The target is competence protein ComK from Sporosarcina.

Target sequence: MTKKGELPINNELTTRYIITEKTFVLAPENAGNKIFTRVIEREKTLIVPKKPLHIVSRSCAEYGSDYETTLKASKVLFGNNRQKSPILLANSYGLPYIFLPTLSPQSDQNVWIAYHAIDLFSTDGLGTSVYFDNGQKFKTEISAPTLYRQFALARMIEKDFLKKREMANRSFFFFPANERPNNFPSL

Starting minibinder sequence: MRPRTAREREAAEFMRVLVALLDEGFRRYVRGRRRREKTLSLVAAVDIALRESAEIVRARRRQ

Co-folded model of the target and the binder:
Amino acid sequence: MTKKGELPINNELTTRYIITEKTFVLAPENAGNKIFTRVIEREKTLIVPKKPLHIVSRSCAEYGSDYETTLKASKVLFGNNRQKSPILLANSYGLPYIFLPTLSPQSDQNVWIAYHAIDLFSTDGLGTSVYFDNGQKFKTEISAPTLYRQFALARMIEKDFLKKREMANRSFFFFPANERPNNFPSL
Amino acid sequence: MRPRTAREREAAEFMRVLVALLDEGFRRYVRGRRRREKTLSLVAAVDIALRESAEIVRARRRQ
């Protein structure tokens, strides 16, 4: 039963966005007194009336995890240092979805960028342009060294994931130990 | 909470060394691209810094 003249289901349908392999960027978009998300996908852009961090948290839940738990696990790799940690959302067909933040995740100005989609960084008079694997460009006001550092953190998470997957595969298929490169002691 | 393990202390030192190396690694990445040298991918440039950090930490433990 709906109130007279209202269709509340409409707004709820437009608020359900889940990160996929097509998702490149979650950028904050001011909408009056609220913060929405401009979602840039490989082939289109859309506006979602939720904050970027809400979309990340919801996506974690959709893929069967929990944002806080996943974040905590990733931070162990960094010695529990205070870092603006990238997040591993999901594994789809053996490919991890890792998103890196440009600022603190709690900042209303934070942008989330898909690690797997990044081809290169280029300095751009007001900051840094991120070029994606399809030639698309996203301009940020973030310094290139900062983005390079964030990329390195995401790469560490990716390498840890791949190492764990390789170890799981060895349990099923008995790989010789001397074929496992070890670039990071005991982690 | 509990005292940090040897593994946690090593990871923290690895991170400190890595952060220092990333500033230099980024300069080499940019320089290589501008000079039209054999282009390092972003991944390859980062992997060099990761490997160097691990080696420095490992070398310090052998002393």

All structures and effects on binding described here are computed predictions, not laboratory measurements.

In trial 1, A11Q/F26R leaves the design a stronger predicted binder. On the binder's first helix, Arg26 lies against target Ala144, Pro145 and Tyr148 just as phenylalanine did, plausibly covering them with its aliphatic stem while its charge stays solvated. Gln11, like the alanine, only grazes the region around target Leu77. Elsewhere, binder Leu50 reaches target Arg155, while binder Phe14 leaves target Phe184 and binder Met15 leaves target Phe78 and Met156. Neither substitution can be credited alone, and both carry forward in the best design so far, the incumbent.

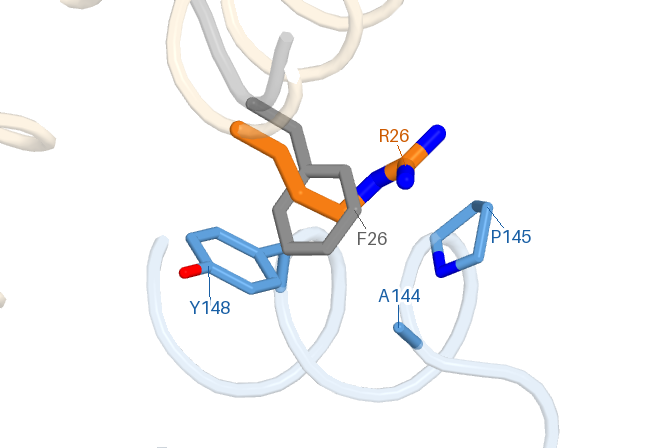
F26R beside target Ala144, Pro145 and Tyr148, with the old side chain gray, the new one orange and target residues blue. Here and below, any dashes link polar atoms that lie close in one sampled model; the text counts only contacts that most of the models share.

In trial 2, modeling suggests that F14Y/M15K costs the binder much of its affinity. On the first helix, Phe14 rests on target Met156 and Met15 on target Leu153, whereas Tyr14 only skims Met156 and Lys15 merely brushes target Asn80. Added polarity probably suits this hydrophobic patch poorly, though the two effects cannot be separated.

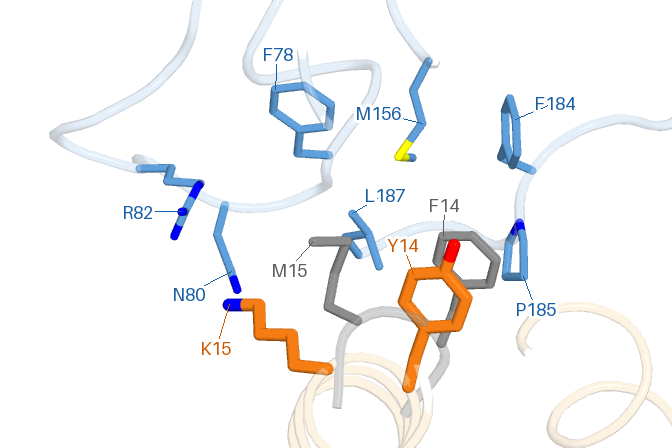
F14Y/M15K with nearby target residues, including Asn80, Met156 and Phe184.

In trial 3, I48A is predicted to weaken binding. Neither side chain at this second-helix position makes lasting contact with the target. Binder Gln11 gains a hydrogen bond to the target's Val76 backbone, while binder Leu50 loses target Arg155. The cost may be indirect, perhaps through poorer support of the helix.

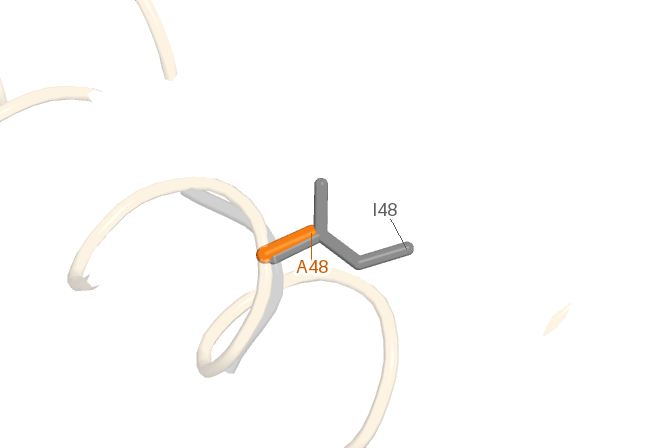
I48A, with no target residue near enough to show.

With Q11H in trial 4, predicted binding comes out weaker than for the incumbent. Histidine settles against target Phe78 and Gly79, where glutamine only brushed Val76, Leu77 and Gly79. The closer fit brings no benefit, and the contacts do not explain the loss.

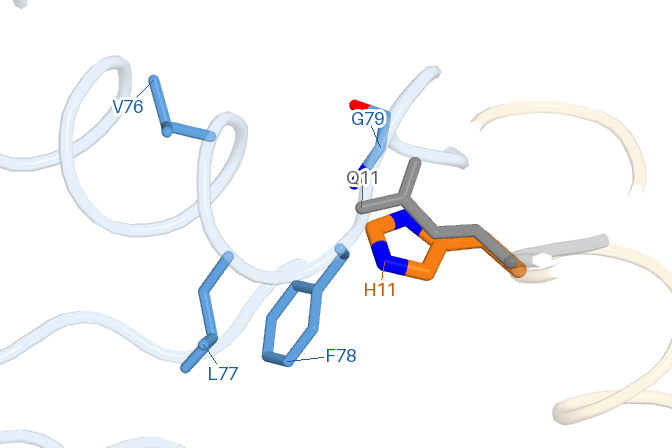
Q11H beside target Val76, Leu77, Phe78 and Gly79.

In trial 5, F14L/L42I leaves a far weaker predicted binder. Leu14 loses the hold that phenylalanine had on target Met156, and binder Leu50 slips off target Arg155. On the second helix, Ile42 keeps leucine's contacts with target Phe121, Tyr148 and Phe151. The missing ring is a likely cause, but isoleucine's branching near the backbone could also contribute.

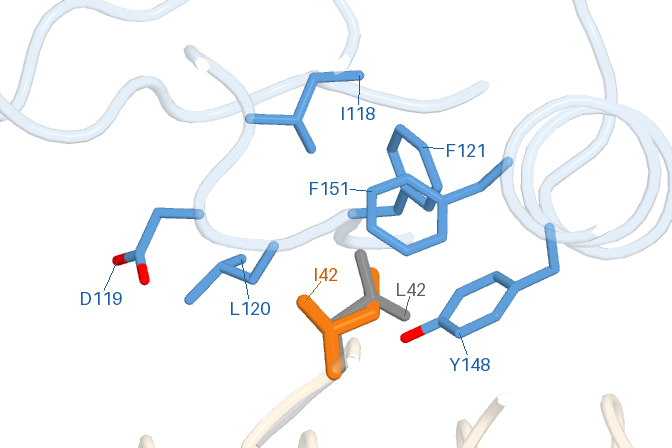
L42I among target residues including Phe121, Tyr148 and Phe151.

Upon R26I/L42A in trial 6, the modeled binder loses a great deal of affinity. Ile26 keeps target Tyr148 but gives up Ala144 and Pro145. Ala42 stays against target Phe121 and Phe151 but loses Tyr148, and the binder shifts. A new backbone hydrogen bond from Ala42 to target Asp119 apparently cannot make up for the surface these shorter side chains uncover.

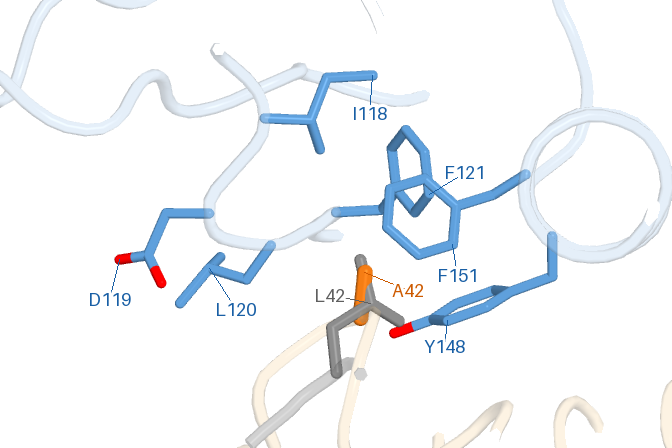
L42A near target Asp119, Phe121, Tyr148 and Phe151.

In trial 7, L18I is computed to weaken binding. Leu18, on the first helix, lightly touches target Ala152 and Met156, while isoleucine grazes only Ala152. The binder moves, drawing its Arg26 off target Ala144 and Pro145 and its Leu50 off target Arg155. Side-chain shape here may help set how the helices sit.

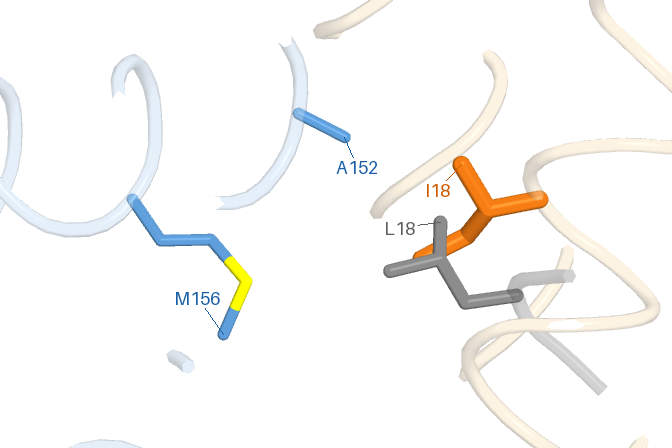
L18I beside target Ala152 and Met156.

With V43L in trial 8, predicted binding comes out stronger than for the incumbent. Like valine, this second-helix leucine lies against target Phe151 and Arg155, and neighboring binder Leu42 now also reaches target Leu120. Leucine's longer reach and greater preference for helices may seat this segment better. The substitution joins A11Q/F26R in the new incumbent.

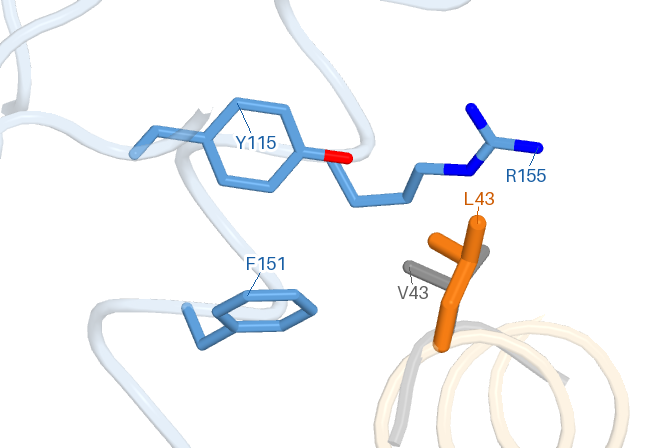
V43L beside target Tyr115, Phe151 and Arg155.

In trial 9, V19R makes the design a much weaker predicted binder. Val19, on the first helix, sits at the edge of target Arg149. The variant cannot be placed reliably on the target, so repulsion between the arginines is only a possible contributor.

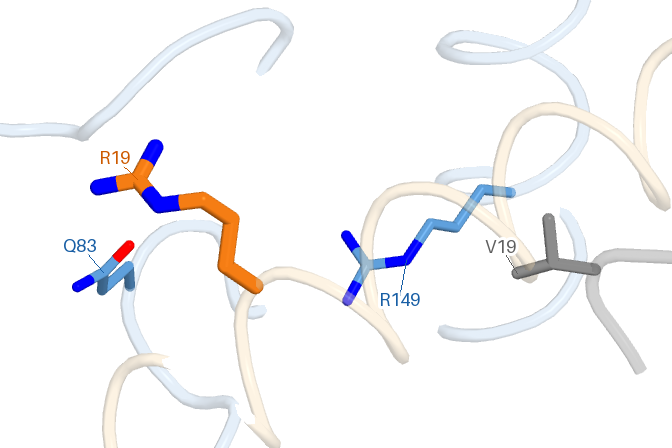
V19R laid onto the incumbent's pose, near target Gln83 and Arg149.

In trial 10, modeling suggests a loss of affinity upon E8N/R26G. Early in the first helix, Asn8 loses glutamate's faint contact with target Asn80. Gly26 only skims target Pro145 and Tyr148, and binder Met15, Leu42 and Leu50 part from target Leu153, Leu120 and Arg155, respectively, although some contacts form elsewhere. Uncovering the patch beneath Arg26 is a plausible cause, but is not isolated here.

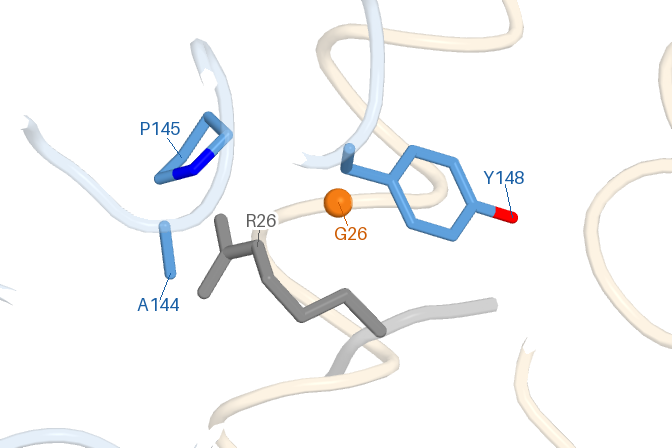
R26G beside target Ala144, Pro145 and Tyr148.

In trial 11, D23W is predicted to weaken binding sharply. Asp23, on the first helix, hardly meets target Pro145, whereas tryptophan covers Ala144, Pro145 and Tyr148. The binder shifts, its Arg26 loses Ala144 and Pro145, and its Leu42 loses target Leu120. The large ring seems to compete for a surface that is already occupied.

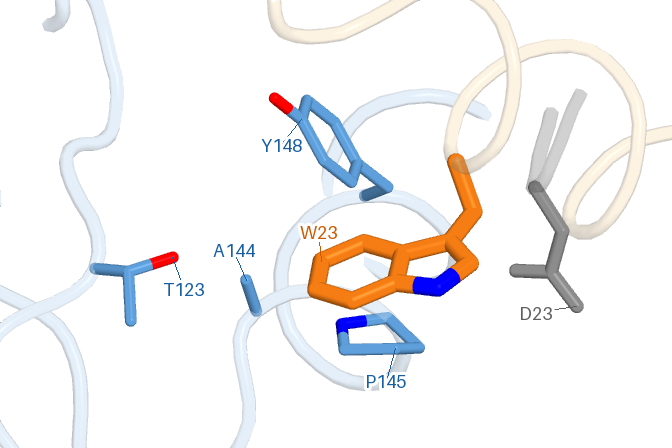
D23W beside target Thr123, Ala144, Pro145 and Tyr148.

With E8F/Y29L in trial 12, computed binding falls far below the incumbent's. The original first-helix residues make only glancing contacts, Glu8 with target Asn80 and Tyr29 with target Leu120, Phe121 and Tyr148. No trustworthy arrangement emerges for the variant, and those light contacts do not explain so large a drop.

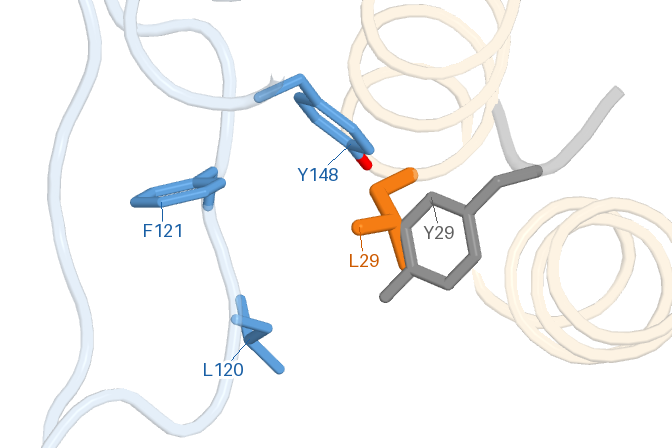
Y29L laid onto the incumbent's pose, near target Leu120, Phe121 and Tyr148.

In trial 13, R26V leaves a far weaker binder in the prediction. Valine still meets target Pro145 and Tyr148 but no longer reaches Ala144. A short, beta-branched residue probably both covers this patch less well and fits the helix poorly. Length alone seems insufficient as an explanation, since the variant carrying Gly26 suffers less.

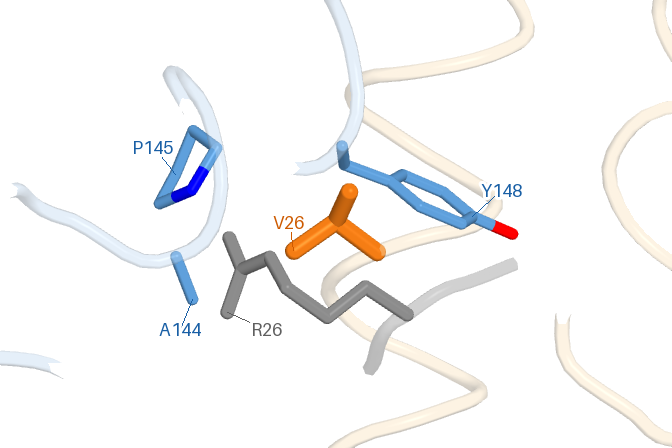
R26V beside target Ala144, Pro145 and Tyr148.

Upon V19R/R60L in trial 14, the binder loses much of its modeled affinity. Val19 only borders target Arg149, and Arg60, near the end of the second helix, has no stable target partner. As with V19R alone, the binder's placement is uncertain, so Leu60 offers no evident rescue.

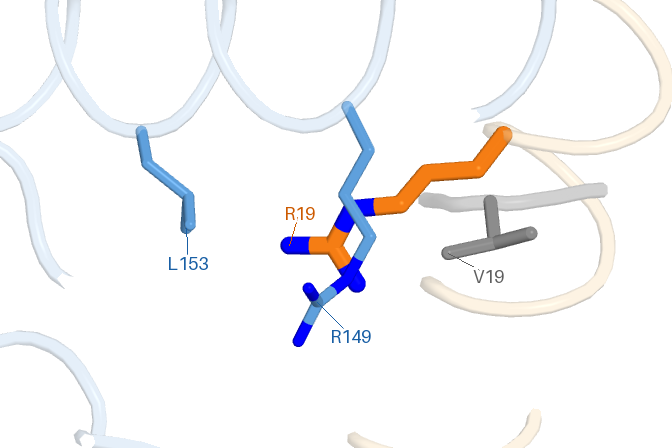
V19R laid onto the incumbent's pose, near target Arg149 and Leu153.

In trial 15, V19R/A45F is predicted to leave binding about unchanged. Arg19 presses against target Arg149, bringing like charges close, while Phe45 on the second helix reaches target Tyr148, which alanine did not. Binder Tyr29 also settles on Tyr148, though binder Met15 trades target Leu153 for Phe78 and binder Leu42 loses target Leu120. Comparison with trial 9 suggests that A45F offsets V19R, perhaps through aromatic packing. The incumbent stays.

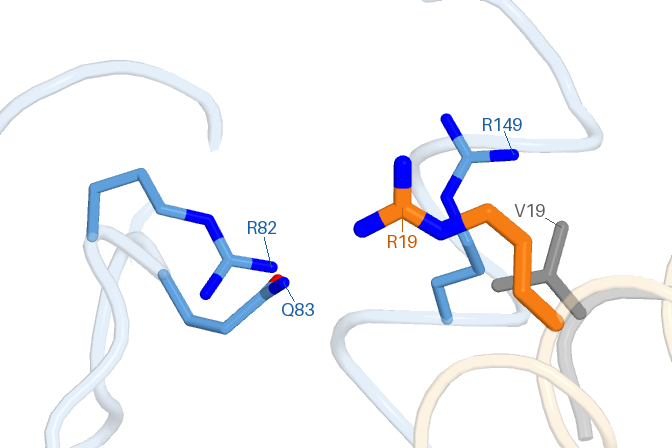
V19R near target Arg82, Gln83 and Arg149.

With R27E in trial 16, predicted binding comes out far weaker than for the incumbent. Neither residue at this first-helix position engages the target steadily, so contacts offer no explanation. The charge reversal might disturb the binder's own electrostatics.

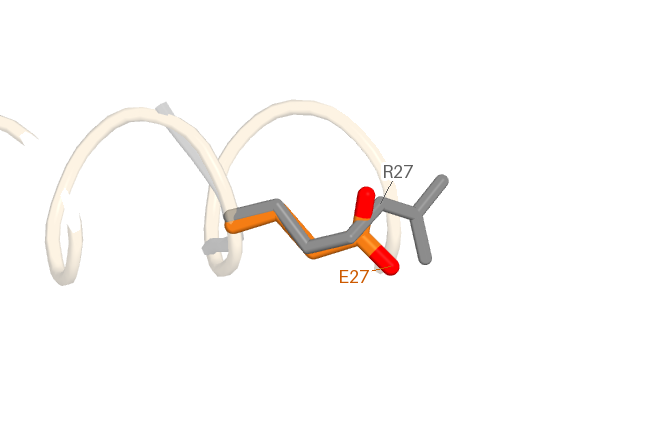
R27E, with no target residue near enough to show.

The best design is that of trial 8, A11Q/F26R/V43L. It is predicted to bind far better than the start, with a confidently modeled interface.

Final sequence: MRPRTAREREQAEFMRVLVALLDEGRRRYVRGRRRREKTLSLLAAVDIALRESAEIVRARRRQ

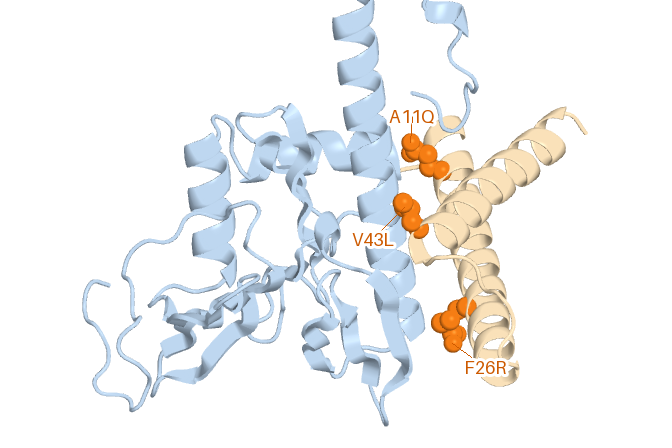
The final complex, with the target pale blue, the binder pale orange and the side chains of A11Q/F26R/V43L as orange spheres.

The predictions favor a hydrophobic face on the binder's second helix. Leu42 lies against target Leu120, Phe121, Tyr148 and Phe151, Leu43 and Val46 cover target Phe151 and Arg155, and Leu50 meets target Arg155 and Met156. Leucine is preferred to valine at position 43. Alongside them, the binder's acidic Asp47 forms salt bridges with target Arg155 and Lys159, although positions 46, 47 and 50 remain untested.

On the first helix, the predictions favor aromatic Phe14 on target Met156, nonpolar Met15 and Leu22 on target Leu153 and Ala152, and a long arginine at 26 across target Ala144, Pro145 and Tyr148. In the final model, polar binder residues Arg7 and Gln11 hydrogen-bond to the target's Val76 backbone. Phenylalanine at binder position 45 merits a trial alone.

Within the binder, the predictions disfavor beta-branched replacements at 18 and 26, histidine at 11, tryptophan at 23, arginine at 19 without Phe45, and the paired substitutions that replace Phe14, Tyr29 or Leu42. They also favor keeping Arg27 and Ile48, even though neither holds the target directly.